The target was a CobQ/CobB/MinD/ParA nucleotide binding domain-containing protein from Chloroflexota, possibly a single domain of it.

Target sequence: MPAKFVMVQGTGSSVGKSVFVTALCRIFAQDGYRTAPFKSQNISLNAGVTPDGREMGRTQIVQAEAAGVASIVEMNPILLKPEADHRSQLVVMGRPAGNLASKAYASRRTRLWGTSTSALDTLSSQYDVVVEEGAGSPAEINLRKGAIVFMRSPST

Starting minibinder (78 residues): MIDFRFRIQFEKLGEDLYVASVYITIEETGEELILKIFFPDPKEDLEEAYRLFAPVFKEFGSEEALERFKKRFKEFIQ

Folding the sequences together gives this model.
Amino acid sequence: MPAKFVMVQGTGSSVGKSVFVTALCRIFAQDGYRTAPFKSQNISLNAGVTPDGREMGRTQIVQAEAAGVASIVEMNPILLKPEADHRSQLVVMGRPAGNLASKAYASRRTRLWGTSTSALDTLSSQYDVVVEEGAGSPAEINLRKGAIVFMRSPST
Amino acid sequence: MIDFRFRIQFEKLGEDLYVASVYITIEETGEELILKIFFPDPKEDLEEAYRLFAPVFKEFGSEEALERFKKRFKEFIQ
Repeated sequence: MPAKFVMVQGTGSSVGKSVFVTALCRIFAQDGYRTAPFKSQNISLNAGVTPDGREMGRTQIVQAEAAGVASIVEMNPILLKPEADHRSQLVVMGRPAGNLASKAYASRRTRLWGTSTSALDTLSSQYDVVVEEGAGSPAEINLRKGAIVFMRSPST
Repeated sequence: MIDFRFRIQFEKLGEDLYVASVYITIEETGEELILKIFFPDPKEDLEEAYRLFAPVFKEFGSEEALERFKKRFKEFIQ
């Protein structure tokens, strides 16, 4: 059975979406669901390393710990690490994938969509519940029978 | 103790695409979070939606909030 998707969105200011996703991961795990966090794309310098040596956002590592599961890179397949001069290092599936000017990321988003949907399909096959931190726009959400992700380029 | 207020909405977004949304207001700050579950068939998915939302209401809500969720869901599928 494919996983059920639970999405957390915020409607305004500095709501702690990541903290709430962490809480839900713990709650669902305590209720007997095999639970995984998911965020398709992170923009952050706050990165960690999975047990098999893949770099991903530290937030999803903490969320995996709350769910009582080992972190895997499919939980955050795309990480954009800001650098000086309006550039960022792109990390895909935990490995460096080049540097981009900030404007260039939007044009790369379509090519990376397949990576994120593959990662999500992997999680859907291995877990009962996937808790996703969403972007907050209904137009960015695309669903099919519990395994749908709508990708959006970060707007910073 | 943090107090939460719940508002519940059901919506058809397209053919075989439905969403149950629970708006959770943190009373102390007024900040709002939205918890969404997506499903293709509300009649078939009633029990699953209940199973996924029940622990949220148990942890952060009340029996009255859960009863309101069930009532709104049943109204939606009529």

The site comprised a target strand and loop (K4 to G12), an adjoining helical surface (K17 to D31), and nearby Y33 and V129. In the starting model, binder strand 3 paired with the target backbone at M7, Q9 and T11, while binder helix 1 lay against target K4, I27, F28, D31 and Y33. All structures and effects reported here were computed by structure prediction, and none was measured. Mutated positions always refer to the binder.

## Design 1

With F to V at position 38 and L to F at position 52, predicted affinity fell relative to the starting design. Binder F38, in strand 3, had rested on target M7 and L143, and binder L52, in helix 1, on target K4 and Y33. The variant could not be placed reliably, leaving the cause open.

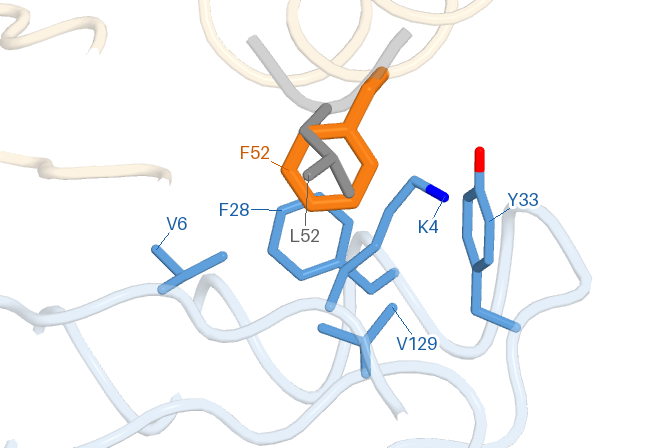
The position 52 L to F mutation with target K4, F28 and Y33, showing the old side chain in gray, the new in orange and target residues in blue. These views use one predicted model apiece and draw its polar contacts as dashes; only those that persist from model to model count as bonds in the text.

## Design 2

I to P at position 24, R to Y at 51 and L to V at 52 were expected to lower affinity sharply. No dependable complex emerged. Proline may have disrupted binder strand 2, where I24 had touched target F20, and the arginine that hydrogen-bonded to target Y33 was also gone.

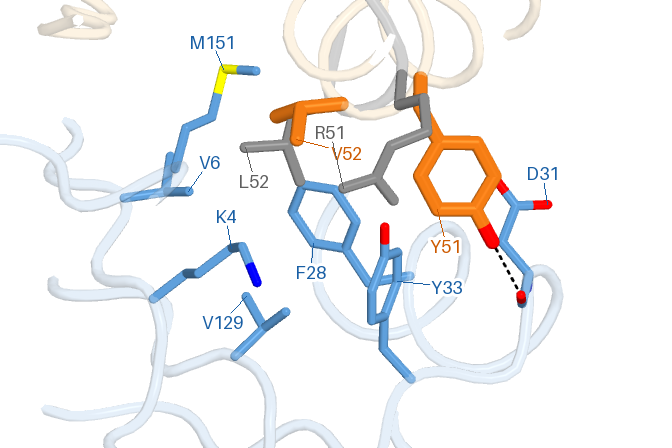
L to V at 52 and R to Y at 51, with target K4, F28, D31 and Y33.

## Design 3

The set of L to F at positions 33 and 35 and V to Y at 56 greatly underperformed the starting design in prediction. The original residues had contacted target K17 and F20, V6 and L24, and F28, respectively. Three aromatic rings may have crowded this surface, although the binding geometry remained uncertain.

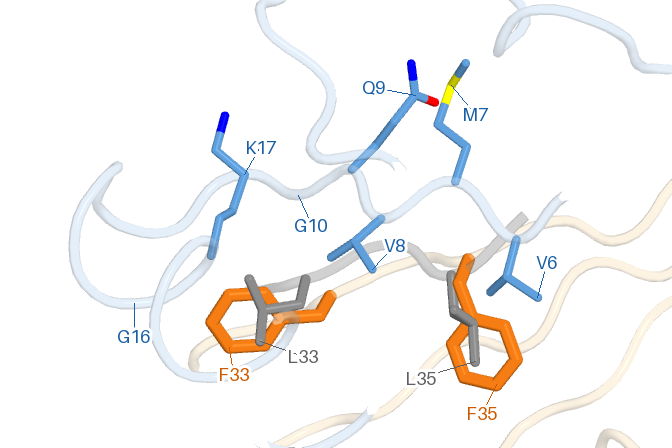
L to F at 33 and 35, with target V6, V8 and K17.

## Design 4

For the variant with L to V at position 35 and P to L at 55, predicted affinity rose. Binder V35 met target F20 instead of V6 and L24. Binder L55 kept target F28 and D31, exchanging I27 for Y33. Valine suits strands and leucine suits helices better than proline does, so either could have helped. This became the current lead.

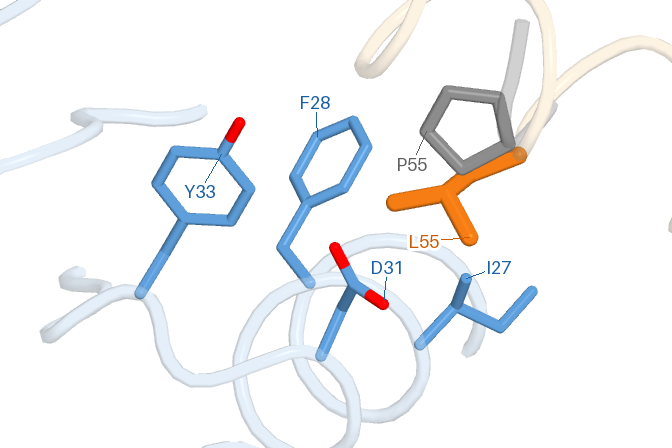
P to L at 55, with target I27, F28, D31 and Y33.

## Design 5

E to Y at position 15, L to F at 33 and L to F at 52 were expected to reduce affinity. Binder Y15, in a loop, only grazed target G146. Binder F33 added target G12, G16 and K17, and F52 added V129. However, binder E32 lost a hydrogen bond to target T11 and R51 lost one to the D31 backbone, suggesting that extra bulk disturbed neighboring interactions.

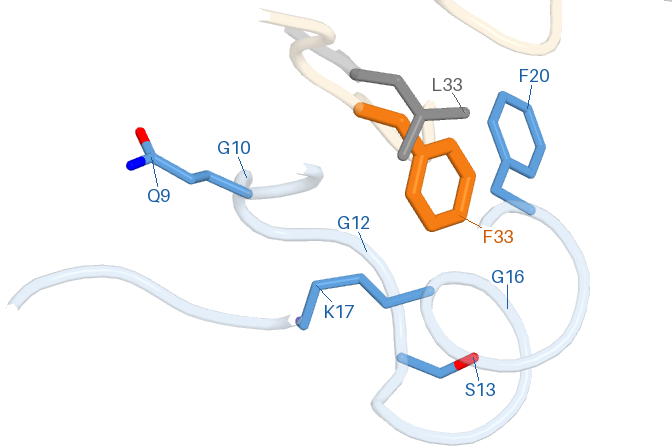
L to F at 33, with target G12, G16, K17 and F20.

## Design 6

The pair L to K at position 17 and V to T at 35 ranked far below the current lead in prediction, and no reliable pose was found. Both introduced polarity where nonpolar side chains had met target A147 and F20, respectively, a plausible cost.

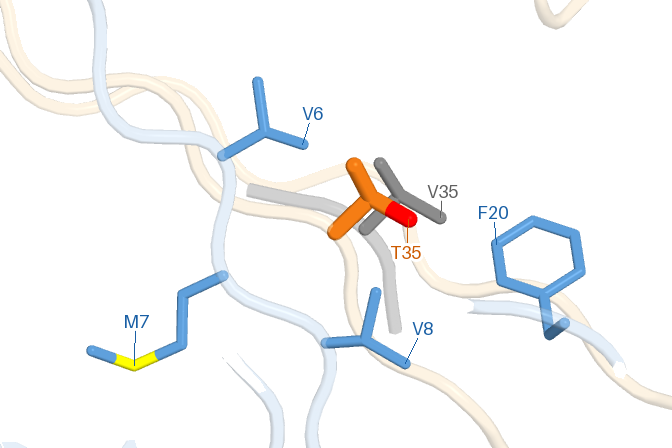
V to T at 35, with target V6 and F20.

## Design 7

With L to I at position 17 and L to F at 52, predicted affinity fell. Binder I17 left target A147 and scarcely reached L143. Binder F52 added target V6 and V129, but binder V35 lost target F20 and D45 lost its salt bridge to target K4. New salt bridges elsewhere evidently did not compensate.

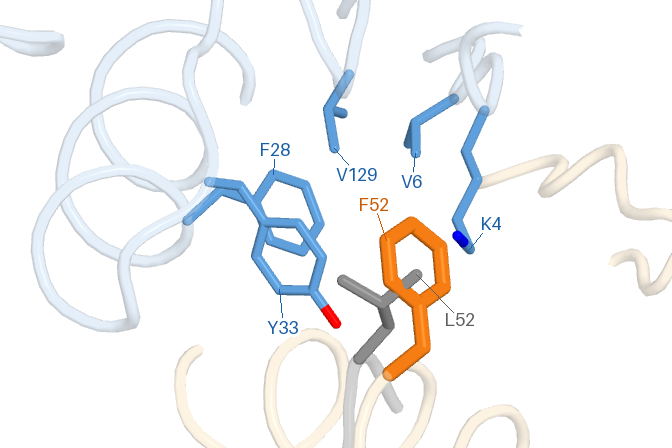
L to F at 52, with target K4, V6, F28, Y33 and V129.

## Design 8

E to Q at position 15, V to F at 35 and R to H at 51 were expected to weaken binding. Position 15 stayed out of contact, while binder F35 traded target F20 for V8 and L24. Binder H51 hydrogen-bonded to target D31 but lacked the arginine's salt bridge. Either interface change could have contributed.

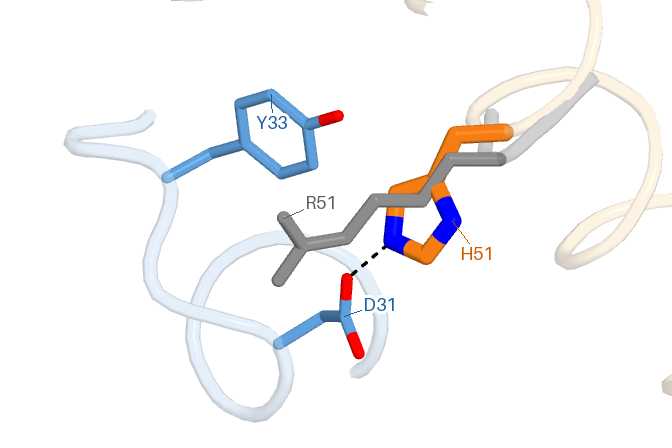
R to H at 51, with target D31 and Y33.

## Design 9

The set of L to V at position 17, E to V at 32 and D to H at 45 roughly matched the current lead in prediction and was not retained. Binder V17 lost target contact, and H45 replaced the salt bridge to target K4 with a hydrogen bond. Binder V32 kept both bonds to target T11, consistent with their reliance on backbone atoms.

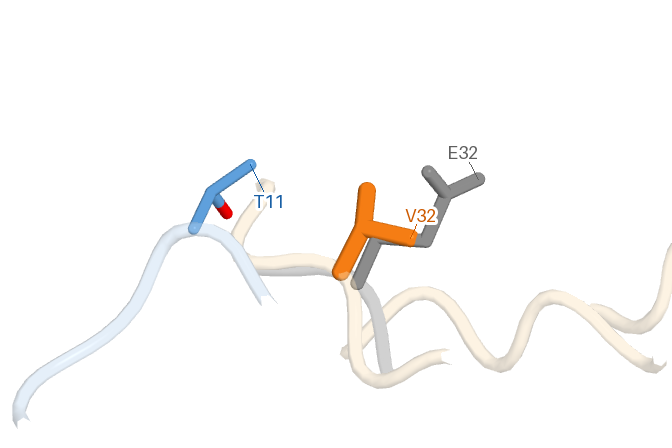
E to V at 32, with target T11.

## Design 10

With L to A at position 17, F to H at 38 and L to I at 55, predicted affinity fell steeply. Binder A17 hardly touched the target, H38 gave up side-chain packing on target F5 while reaching E140 and L143, and I55 added target I27. The binder shifted, and its R51 lost the salt bridge and backbone hydrogen bond to target D31, which may explain part of the decline.

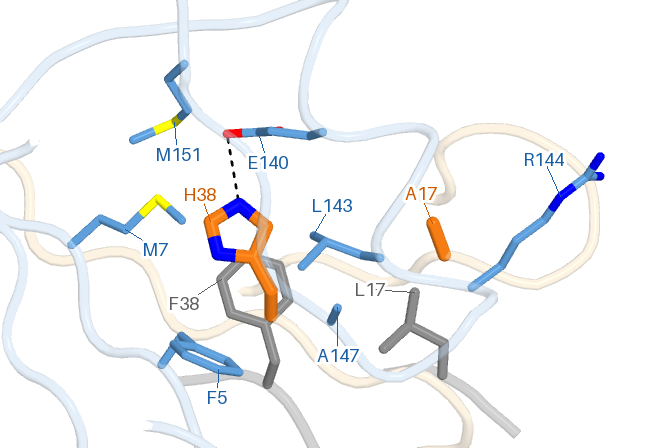
F to H at 38 and L to A at 17, with target F5, M7, E140 and L143.

## Design 11

E to Y at position 32, E to R at 48 and R to Y at 51 were expected to lower affinity substantially. Binder Y32 preserved the bonds to target T11. However, binder R48 placed positive charge beside target K4 and lost Y33, while Y51 could form no salt bridge with target D31. The binder moved, plausibly because its helix no longer complemented these charges.

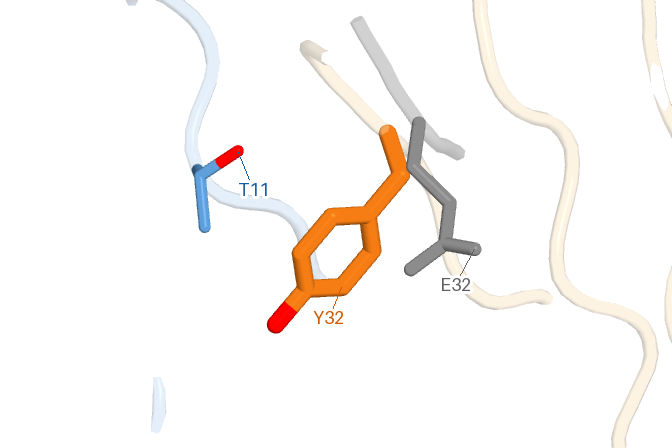
E to Y at 32, with target T11.

## Design 12

The set of D to N at position 16, K to S at 36 and F to P at 38 outperformed the current lead in prediction and replaced it. Binder N16 made no steady contact. Binder S36 kept backbone pairing with target M7 but released Q9. Binder P38, lacking an amide hydrogen, lost the backbone bond to target F5 and rested on F5 and I148. These contacts did not readily explain the gain.

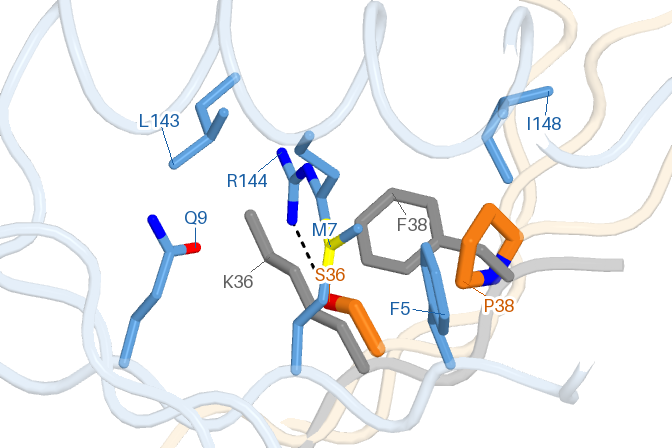
F to P at 38 and K to S at 36, with target F5, M7, Q9 and I148.

## Design 13

With L to F at position 33, L to R at 52 and V to R at 56, predicted affinity dropped sharply, and the placement became unreliable. Binder L33 had lain against target K17 and F20. Both arginines replaced nonpolar residues contacting target F28, where burying charge would probably be costly.

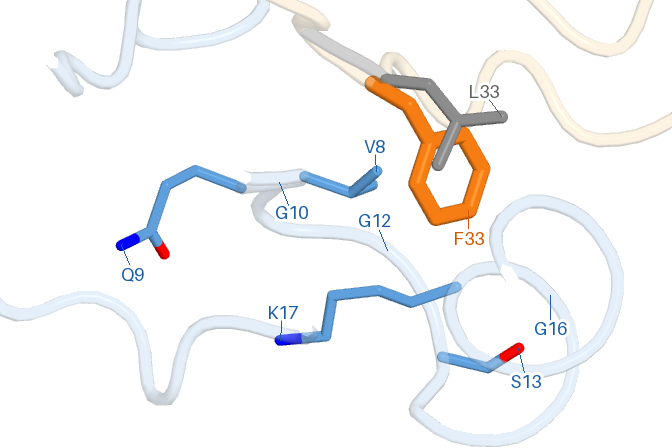
L to F at 33, with target G12, G16 and K17.

## Design 14

V to M at position 35, P to W at 40 and R to H at 51 were expected to leave affinity largely intact, and the current lead stood. Binder M35 exchanged target F20 for V6, and W40 reached from a loop to target M151. Binder H51 again lacked the salt bridge to target D31, so that interaction appeared dispensable here, or its loss was offset.

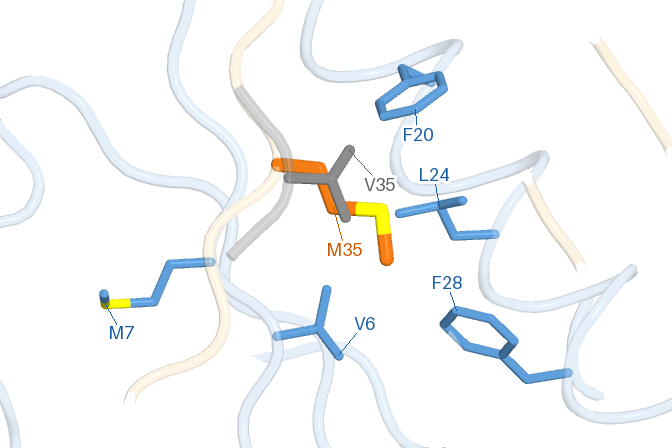
V to M at 35, with target V6 and F20.

## Design 15

The set of L to Y at position 33, P to I at 38 and L to F at 55 greatly underperformed the current lead in prediction. Binder Y33 extended to target G12 and G16, as phenylalanine had, possibly crowding them. Binder I38 lost target I148 and only brushed F5. Binder F55 kept the leucine's partners, but neighboring R51 lost its salt bridge to target D31.

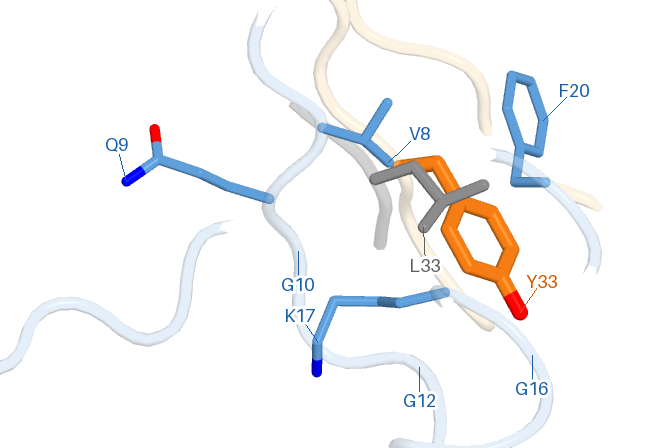
L to Y at 33, with target G12, G16, K17 and F20.

## Design 16

With E to Q at position 32, V to L at 35 and A to V at 49, predicted affinity rose, giving a new current lead. Binder Q32 made an additional hydrogen bond to target T11, L35 reached target V8 as well as F20, and V49 lightly touched target K4. Binder E48 gained a salt bridge to K4 as R51 lost its bridge to target D31. No single mutation could be credited.

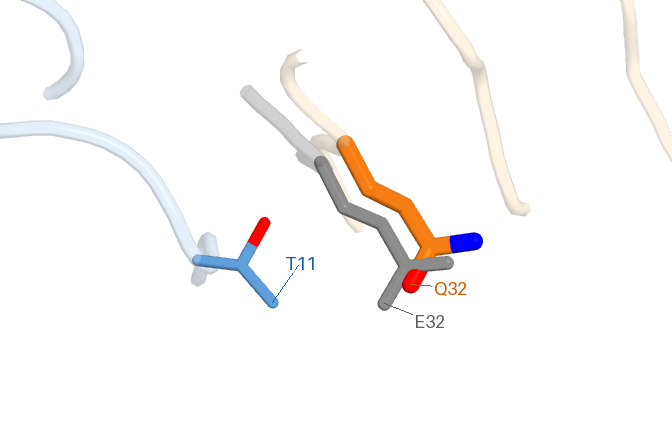
E to Q at 32, with target T11.

## Design 17

S to N at position 21, Q to E at 32 and E to D at 48 were expected to leave affinity about level and were not kept. Position 21 made no steady contact, binder E32 retained both bonds to target T11, and D48 maintained the salt bridge to target K4. Either acid apparently sufficed at 48.

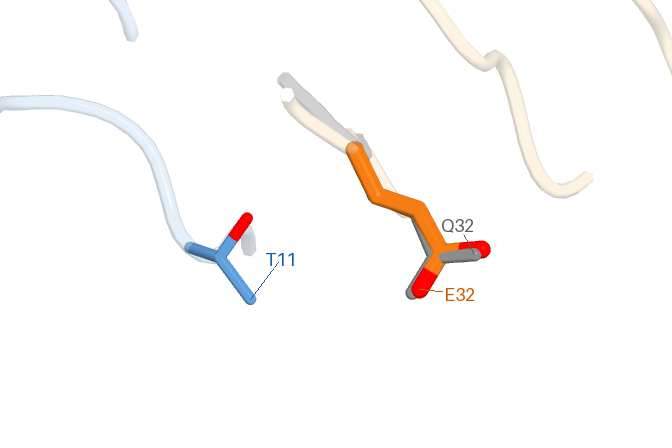
Q to E at 32, with target T11.

## Design 18

The set of L to F at position 17, I to V at 37 and V to I at 56 roughly matched the current lead in prediction, without replacing it. Binder F17 added target V149 to I148, V37 stayed on target V6, and I56 added target L24 to F28. The extra nonpolar contact brought no evident net benefit.

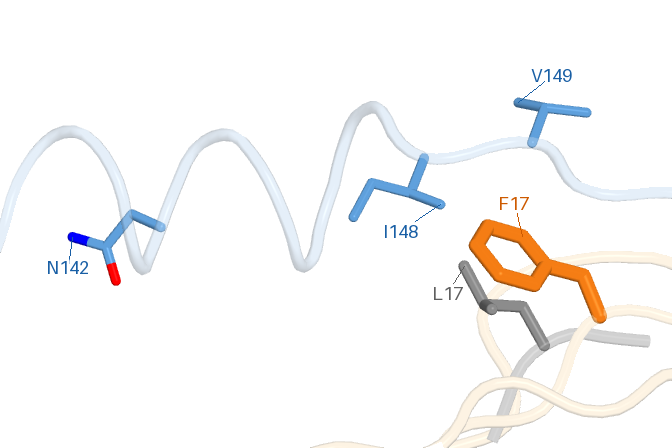
L to F at 17, with target I148 and V149.

## Design 19

With L to F at position 17, L to V at 35 and I to V at 37, predicted affinity rose, and all three were kept. Binder F17 lost steady contact, V35 retained target F20 but not V8, and V37 remained on target V6. Binder R51 regained its bonds to target D31 and Y33. Since design 18 shared two of these mutations, the difference pointed to valine at 35, retention of valine at 56, or both.

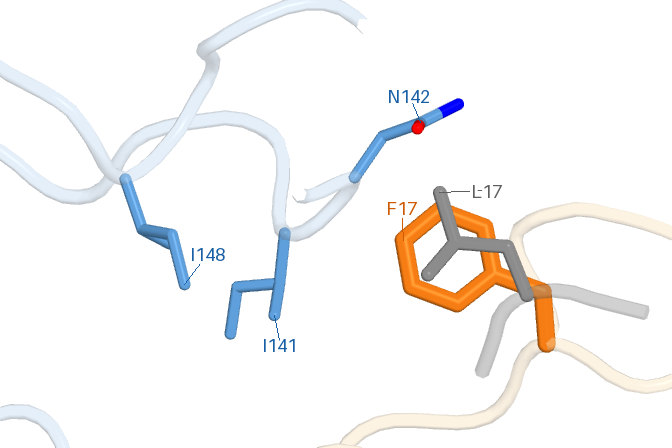
L to F at 17, with target I141, N142 and I148.

## Final design and interface preferences

Design 19 was the best overall, with a confidently modelled interface and far higher predicted affinity than the starting design.

Final sequence: MIDFRFRIQFEKLGENFYVASVYITIEETGEQLIVSVPFPDPKEDLEEVYRLFALVFKEFGSEEALERFKKRFKEFIQ

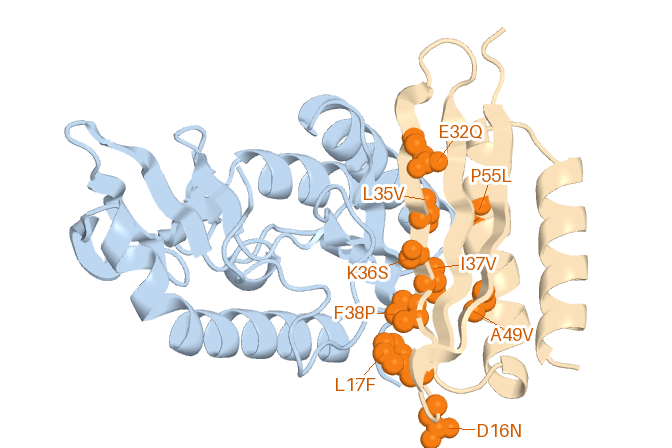
The final complex, with the target in pale blue, the binder in pale orange and side chains differing from the start as orange spheres.

The predictions favored a binder strand whose positions 32, 34 and 36 paired with the backbone of target T11, Q9 and M7. Position 32 tolerated E, Q or V, and serine sufficed at 36. The intervening side chains were aliphatic: leucine at 33 against target K17 and F20, valine or leucine at 35 against F20, and valine or isoleucine at 37 against V6. Proline at 38 was accommodated against target F5.

Along the binder helix, the favored arrangement placed acids at 45 and 48 beside target K4, arginine at 51 against D31 and Y33, and leucines at 52 and 55 around F28. Histidine was tolerated at 45 and, in one design, at 51.

Although mutations were never tested singly, the predictions argued against aromatic residues at 33 or 52, phenylalanine or threonine at 35, tyrosine at 51, and positive charge at 48, 52 or 56.